A flat stretch of β-sheet is an awkward thing to grip. On this DUF3168 domain-containing protein from the Terrabacteria group, greasy side chains sit among polar ones, and the neighboring helix and loops are rich in acids. A binder has to cover the hydrophobic surface while leaving those polar groups with partners or access to water.

The target sequence: MYLEKLRNTLLSVVPKVFYATNEYDNEDNAEPPFIVFQEISKRASVFAEDKPVFYMSTIQITLVTKKKDPALETKLKTTLLKNGYTPQNLSEFRNEDGSINKIYEVRLEEI

The starting binder, a nanobody: QVQLVESGGGLVQPGRSLRLSCAASGYRIGFAFTAWYRQAPGKQRELVASIFLFGRRNYADSVKGRFTISRDNGKNTVYLQMNSLKPEDTAVYYCNVGVNYYWGQGTQVTVSS

Computed backbone of the complex, before any changes:
Amino acid sequence: MYLEKLRNTLLSVVPKVFYATNEYDNEDNAEPPFIVFQEISKRASVFAEDKPVFYMSTIQITLVTKKKDPALETKLKTTLLKNGYTPQNLSEFRNEDGSINKIYEVRLEEI
Amino acid sequence: QVQLVESGGGLVQPGRSLRLSCAASGYRIGFAFTAWYRQAPGKQRELVASIFLFGRRNYADSVKGRFTISRDNGKNTVYLQMNSLKPEDTAVYYCNVGVNYYWGQGTQVTVSS
Repeated sequence: MYLEKLRNTLLSVVPKVFYATNEYDNEDNAEPPFIVFQEISKRASVFAEDKPVFYMSTIQITLVTKKKDPALETKLKTTLLKNGYTPQNLSEFRNEDGSINKIYEVRLEEI
Repeated sequence: QVQLVESGGGLVQPGRSLRLSCAASGYRIGFAFTAWYRQAPGKQRELVASIFLFGRRNYADSVKGRFTISRDNGKNTVYLQMNSLKPEDTAVYYCNVGVNYYWGQGTQVTVSS
């Protein structure tokens, strides 16, 4: 639910957006560009009567492109900002097939 | 509680093979970024291999063709197959899930005559 807005935001950047789960088939090889996102952690951020009321989720977002694509990276970052997210650059890796992983992190509060 | 437990290290002769395992609990690895790092005495920790969604892999130049990273999502475990081991592969090997987010305690690999 709270991730549906994020998923829809990412879909406005590229047509292929995946949530990383154990349900994906490793034998399929999606052609870039695509985005993968994943909740990496969730922690309580506000307590009432010693019980959690609000949670902070950390989501890692990976843009995969056939080669370095600064225009698409800018589009992703700008689109996230326009939709109320604050992406932080986390890392960048090249895969054996020459494709590029560009990894961002966003934090989400859930009311 | 998220735990990553590495196993499979040991002392081996040059030219032999080892298979490292990293079993995760408290977190479903899925197709998250997962990597093996190593740290030799007196050196900085370095990336050895990584695996991501759709079988996308990366290897350090020093291990290409000898090491293979793989993942078994049914067992929530990532592996590093290390073939043709050399003395320079001697290091503590660490499992990482989530781009520097979760780390294991490390497993020692020693390659010597």

Nothing was measured in a lab: every structure came from a prediction model, and every effect was judged from the computed interface. Residues are numbered sequentially along each chain, without an antibody numbering scheme. Each variant was built on, and compared with, the best design up to that point, called the parent sequence.

## Variant 1: R56Y and R57Q

With R56Y and R57Q in CDR2, the predicted call was no change in binding. Tyrosine gave up the arginine's salt bridge to target D97 and hydrogen bond to S99, but kept its bond to the A30 backbone and added packing against V64, perhaps an even trade. Binder position 57 held target E96 through backbone atoms, which glutamine supplied too. Neither mutation was kept.

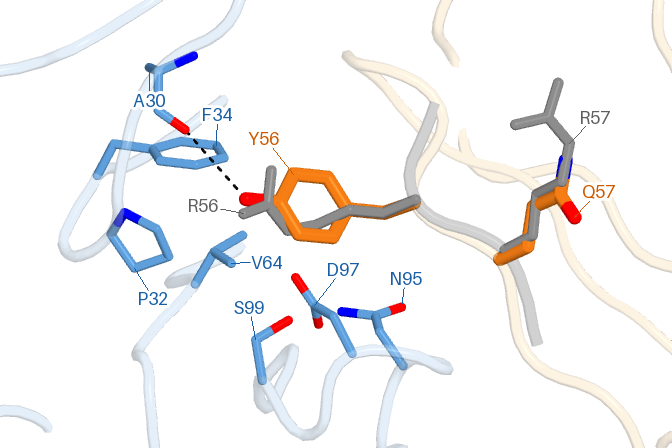
R56Y and R57Q near target A30, F34, D97 and S99, with old side chains in gray, new ones in orange and target residues in blue. Only one of the repeated predictions is pictured each time, with dashes for its possible hydrogen bonds; only those that persist from model to model count as bonds in the text.

## Variant 2: R28W and Y59D

R28W with Y59D also left predicted binding level with the parent sequence. In CDR1, tryptophan settled against target T21, where arginine had only grazed N22 and Q38. In CDR2, aspartate replaced a ring resting on target E96 and put two negative charges close together. A gain and a penalty may have canceled, or both may have mattered little. The parent sequence stayed.

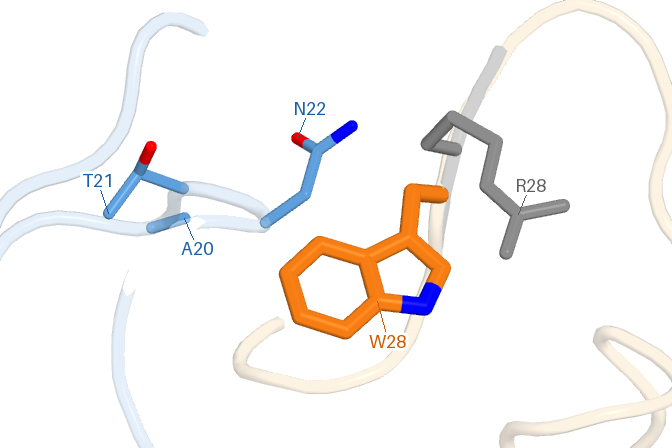
R28W beside target A20, T21 and N22.

## Variant 3: L53M and N58A

Binding after L53M and N58A, both in CDR2, was predicted to be stronger. The longer, flexible methionine kept leucine's contacts with target Y24 and V36 and also reached F18. Binder position 58 remained at the fringe. Elsewhere, binder F31 gained a backbone hydrogen bond with target A20, and binder F52 met target V64. Better hydrophobic coverage may have helped, though neither mutation was tested alone. Both were carried forward.

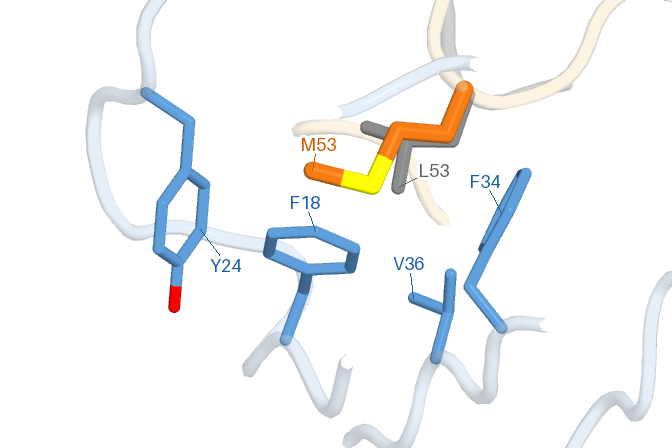
L53M among target F18, Y24, F34 and V36.

## Variant 4: G30W

The predicted affinity of the G30W variant came out behind the parent sequence. Glycine in CDR1 had hardly reached target A20 and T21, whereas tryptophan packed against T21 and N22. However, the recently gained contacts of binder F31 with target A20 and binder F52 with target V64 disappeared. In this arrangement of the loop, the ring apparently fitted at the expense of other contacts, and it was dropped.

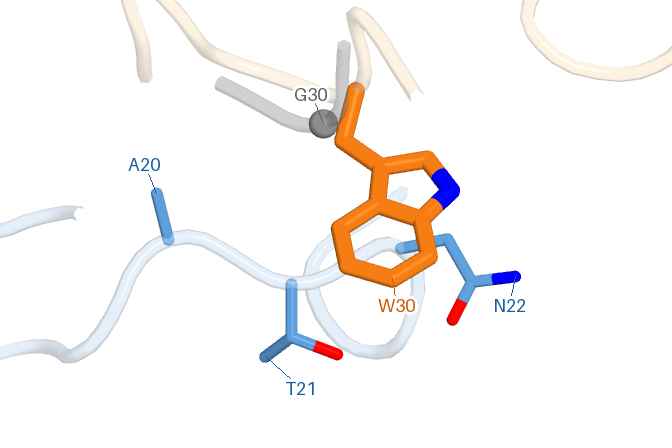
G30W next to target A20, T21 and N22.

## Variant 5: Y27F and G98S

With Y27F and G98S, predicted binding was comparable. Removing the hydroxyl in CDR1 erased hydrogen bonds to target Q38 and the E39 backbone, while the ring stayed on I40. In CDR3, the small serine packed against target I40, which glycine had only brushed. The lost bonds seemed dispensable, unless serine compensated for them. Neither mutation was adopted.

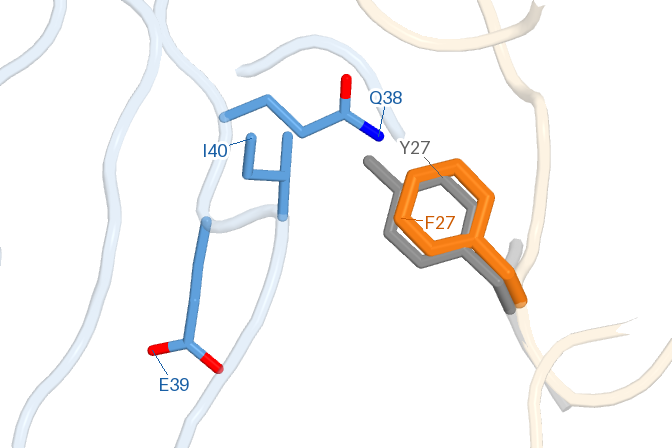
Y27F with target Q38, E39 and I40.

## Variant 6: G98K

Under G98K, predicted affinity fell sharply. Lysine packed on target I40 and bonded to the E39 backbone, but binder Y27 lost its own bond to that backbone. The links from binder F31 to target A20 and binder F52 to target V64 also went. A spot that tolerated serine probably lacked room for a long, charged side chain, so glycine stayed.

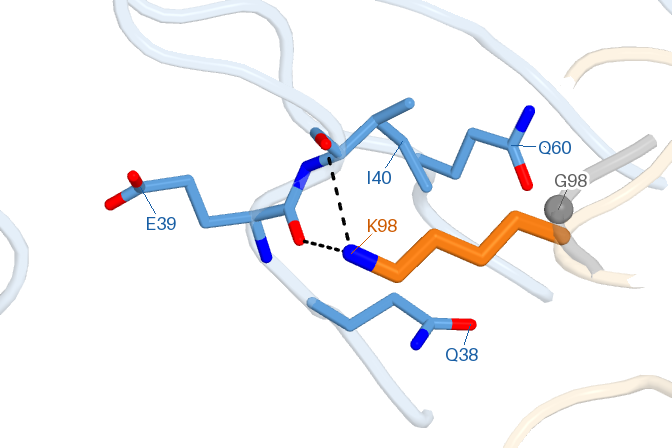
G98K amid target Q38, E39, I40 and Q60.

## Variant 7: Y59F and Y101L

For Y59F with Y101L, the predicted call was reduced binding. Binder F59 rested on target E96 just as tyrosine had. In CDR3, Y101 had spanned target I40, S41 and T58 and hydrogen-bonded to S41, while leucine reached only I40. Binder Y102 also slipped off I40. The shorter reach of a branched side chain was the likelier cause, and the pair was discarded.

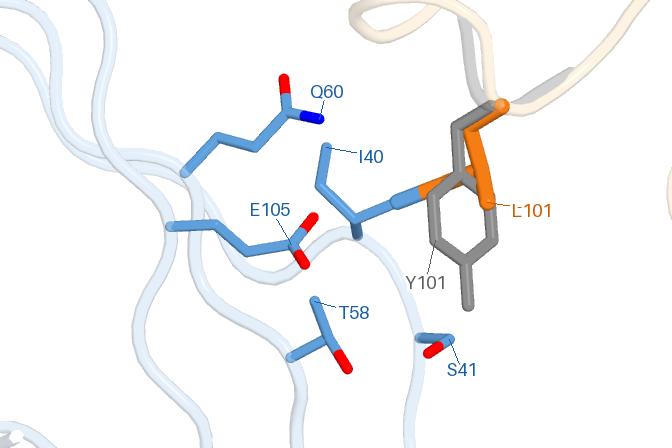
Y101L over target I40, S41 and T58.

## Variant 8: R56G and Y101F

R56G with Y101F was a predicted step back from the parent sequence. Binder R56 had lain along target P32, F34 and N95, paired with D97, and hydrogen-bonded to A30 and S99. Glycine left only a faint touch on N95. Binder F101 preserved the tyrosine's packing but lost its bond to target S41. Emptying position 56 probably did most of the harm, since tyrosine had been tolerated there. Neither mutation was kept.

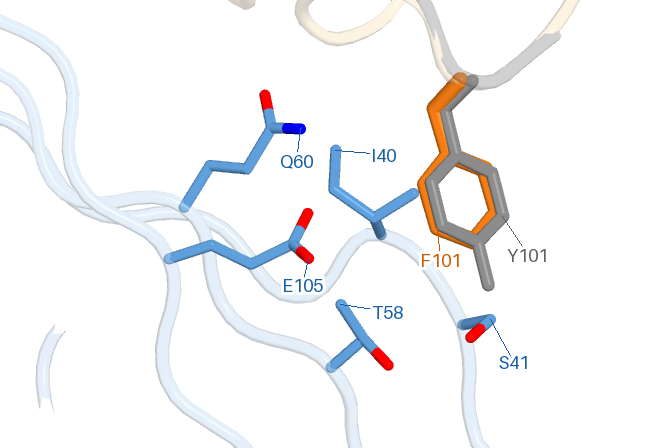
Y101F against target I40, S41 and T58.

## Variant 9: I29R and G55N

Binding after I29R and G55N was predicted to be stronger. In CDR1, arginine packed on target T21 and formed a salt bridge with E23. In CDR2, where glycine had made no lasting contact, asparagine hydrogen-bonded to target D28 and the D25 backbone. Both offered partners to the acidic rim, a plausible source of the gain.

CDR1 also rearranged. The backbone bond to target Q38 passed from binder position 29 to G30, and binder F31 left target A20 for I40. Both mutations joined the parent sequence.

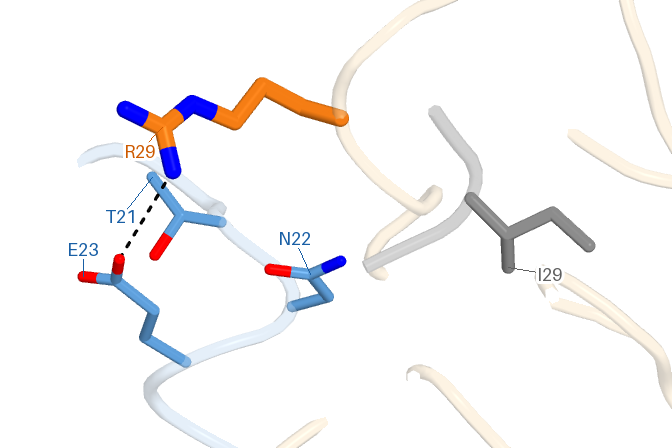
I29R near target T21, N22 and E23, with the old binder laid onto the new pose.

## Variant 10: G98L and Y101F

The predicted affinity with G98L and Y101F came out behind. Leucine packed on target Q38 and I40, but binder F31 and Y102 both lost their packing on I40, and binder V99 lost its packing on target Q60. Binder F101 kept I40 and let go of S41. Crowding at position 98 would fit the lysine result, though the missing hydroxyl may have contributed. The pair was dropped.

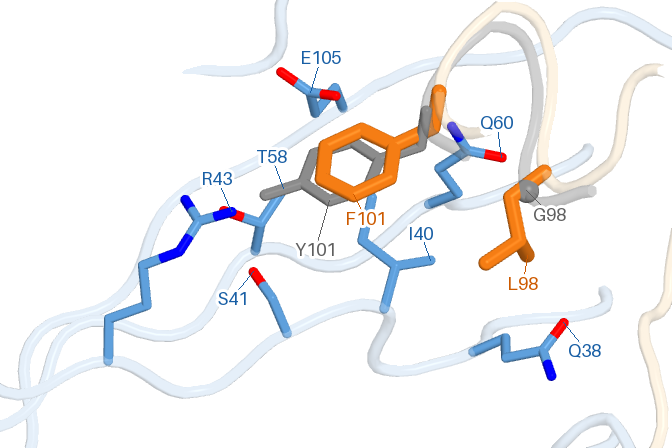
Y101F and G98L around target Q38, I40, S41 and Q60.

## Variant 11: G30W

With G30W made on the updated parent sequence, predicted binding was better. Tryptophan retained glycine's backbone bond to target Q38 and spread across A20, T21, N22 and D25. Binder Y27 shifted to pack on target S41 and K42 and bond to the E39 side chain.

This same mutation had hurt in variant 4. The CDR1 rearrangement that accompanied I29R and G55N had probably positioned the ring to cover more surface at less cost. W30 was carried forward.

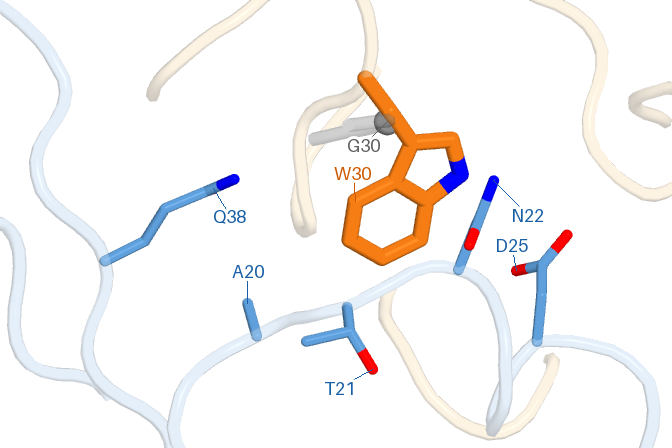
G30W with target A20, T21, N22, D25 and Q38.

## Variant 12: N55S and Y102S

Under N55S and Y102S, predicted affinity held steady. By now binder N55 only skimmed target D25, N26 and E27, and binder Y102 offered a hydrogen bond to the target I40 backbone. Neither serine made a lasting contact, and binder Y27 lost its new contacts too. These peripheral interactions apparently carried little weight. The parent sequence was retained.

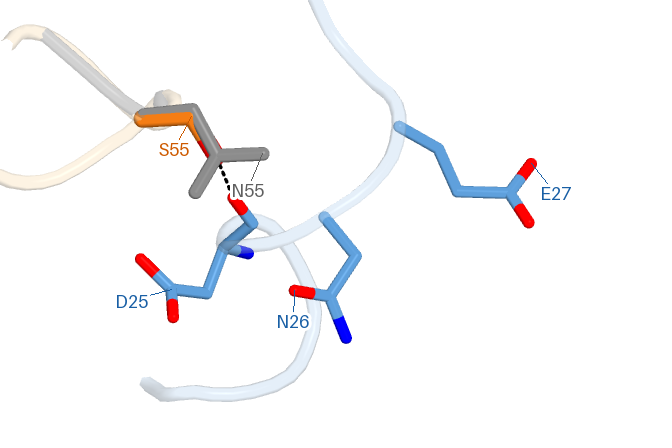
N55S near target D25, N26 and E27.

## Variant 13: F31M and V99L

For F31M with V99L, the predicted call was reduced binding. Methionine in CDR1 still packed on target I40. Leucine in CDR3 kept target L90 and I103 and added F93, but lost valine's backbone hydrogen bond to Q60. The larger residue may have nudged the loop out of place, or the missing ring at position 31 may have mattered. Both were discarded.

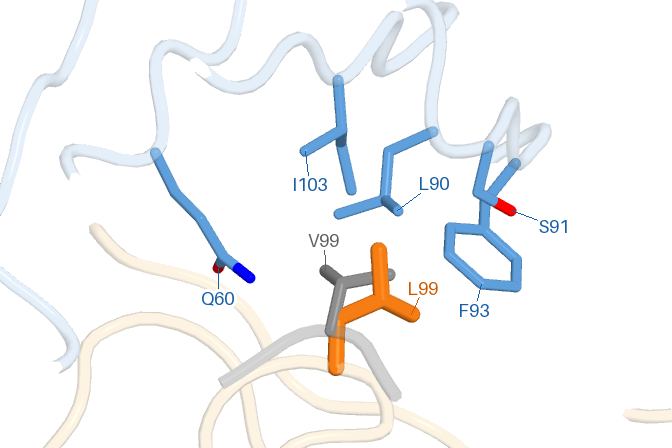
V99L among target Q60, L90, F93 and I103.

## Variant 14: F52Y and F54S

F52Y with F54S, both in CDR2, was a predicted regression. Tyrosine gained a hydrogen bond to target T62 and traded V64 for N101. Serine bonded to target D28 but abandoned the phenylalanine's packing on F18, Y24, A30 and F34. Neighboring binder M53 and R56 also lost contacts. The new polar bonds probably could not repay the uncovering of an aromatic patch, and both phenylalanines stayed.

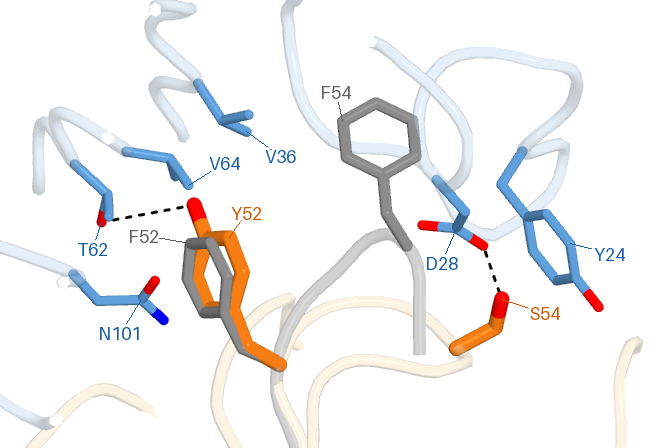
F54S and F52Y near target Y24, D28, V36 and T62, with the old binder laid onto the new pose.

## Variant 15: M53L and Y101M

Binding after M53L and Y101M was predicted to be about the same. Leucine matched methionine's contacts with target A20, Y24 and V36 and added D25, suggesting that either hydrophobe would serve. Binder M101 lost target S41 but, unlike leucine earlier, reached both I40 and T58. Reach may therefore matter more here than the hydroxyl. Neither mutation was adopted.

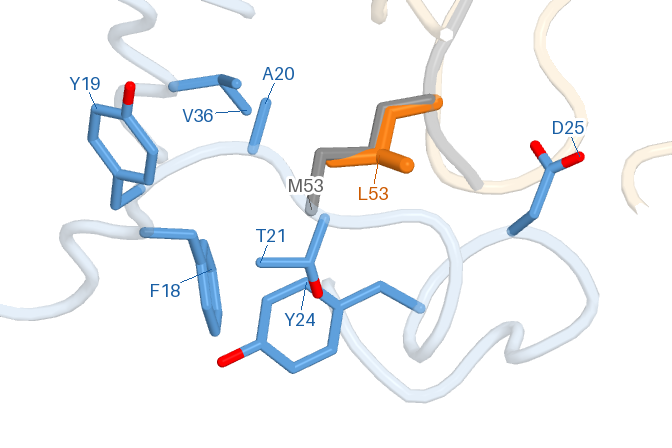
M53L beside target A20, Y24, D25 and V36.

## Variant 16: W30R and F31P

The predicted affinity with W30R and F31P came out behind. Arginine formed a salt bridge with target D25 and kept the backbone bond to Q38, but no longer covered A20 and T21. Proline gave up the phenylalanine's packing on target I40. Losing two CDR1 rings, along with proline's constraint on the backbone, likely outweighed the new charge pair. Neither mutation was kept.

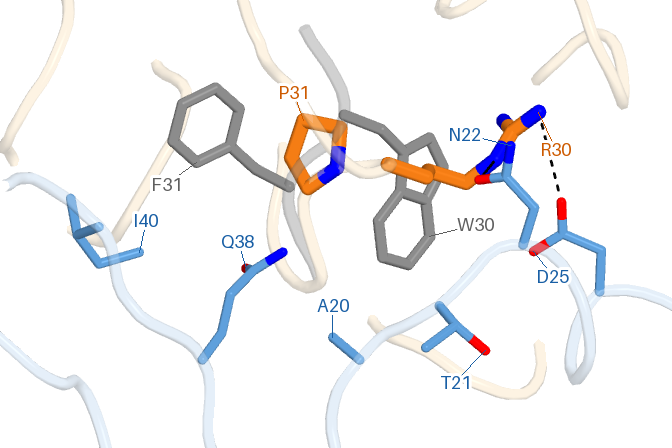
W30R and F31P with target A20, T21, D25, Q38 and I40.

## What the target wants

The best design overall was variant 11, carrying I29R, G30W, L53M, G55N and N58A. It was predicted to bind far better than the start, with a confidently modelled interface.

Its sequence: QVQLVESGGGLVQPGRSLRLSCAASGYRRWFAFTAWYRQAPGKQRELVASIFMFNRRAYADSVKGRFTISRDNGKNTVYLQMNSLKPEDTAVYYCNVGVNYYWGQGTQVTVSS

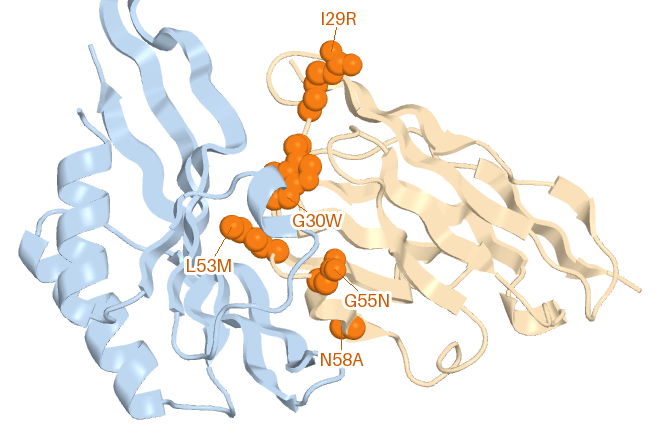
The whole final complex, with the target in pale blue, the binder in pale orange and side chains that differ from the start as orange spheres.

The predictions favor a hydrophobic CDR2, with binder F52, methionine or leucine at 53, and F54 covering target F18, Y24, F34, V36 and V64. Binder position 56 seems to need a large side chain, arginine or tyrosine, along target F34 and N95.

In CDR1, they favor W30 over target A20, T21, N22 and D25, though only in the background containing R29 and N55, and F31 on target I40. In CDR3, they favor glycine or serine at 98, V99 against target L90 and I103, and tyrosine or methionine at 101, long enough to span target I40 and T58.

The changes to avoid, on these predictions, are bulk at binder position 98, stripping the side chain from 56, and exchanging well-packed rings for polar contacts. New hydrogen bonds and salt bridges did not rescue the variants that gave up that packing.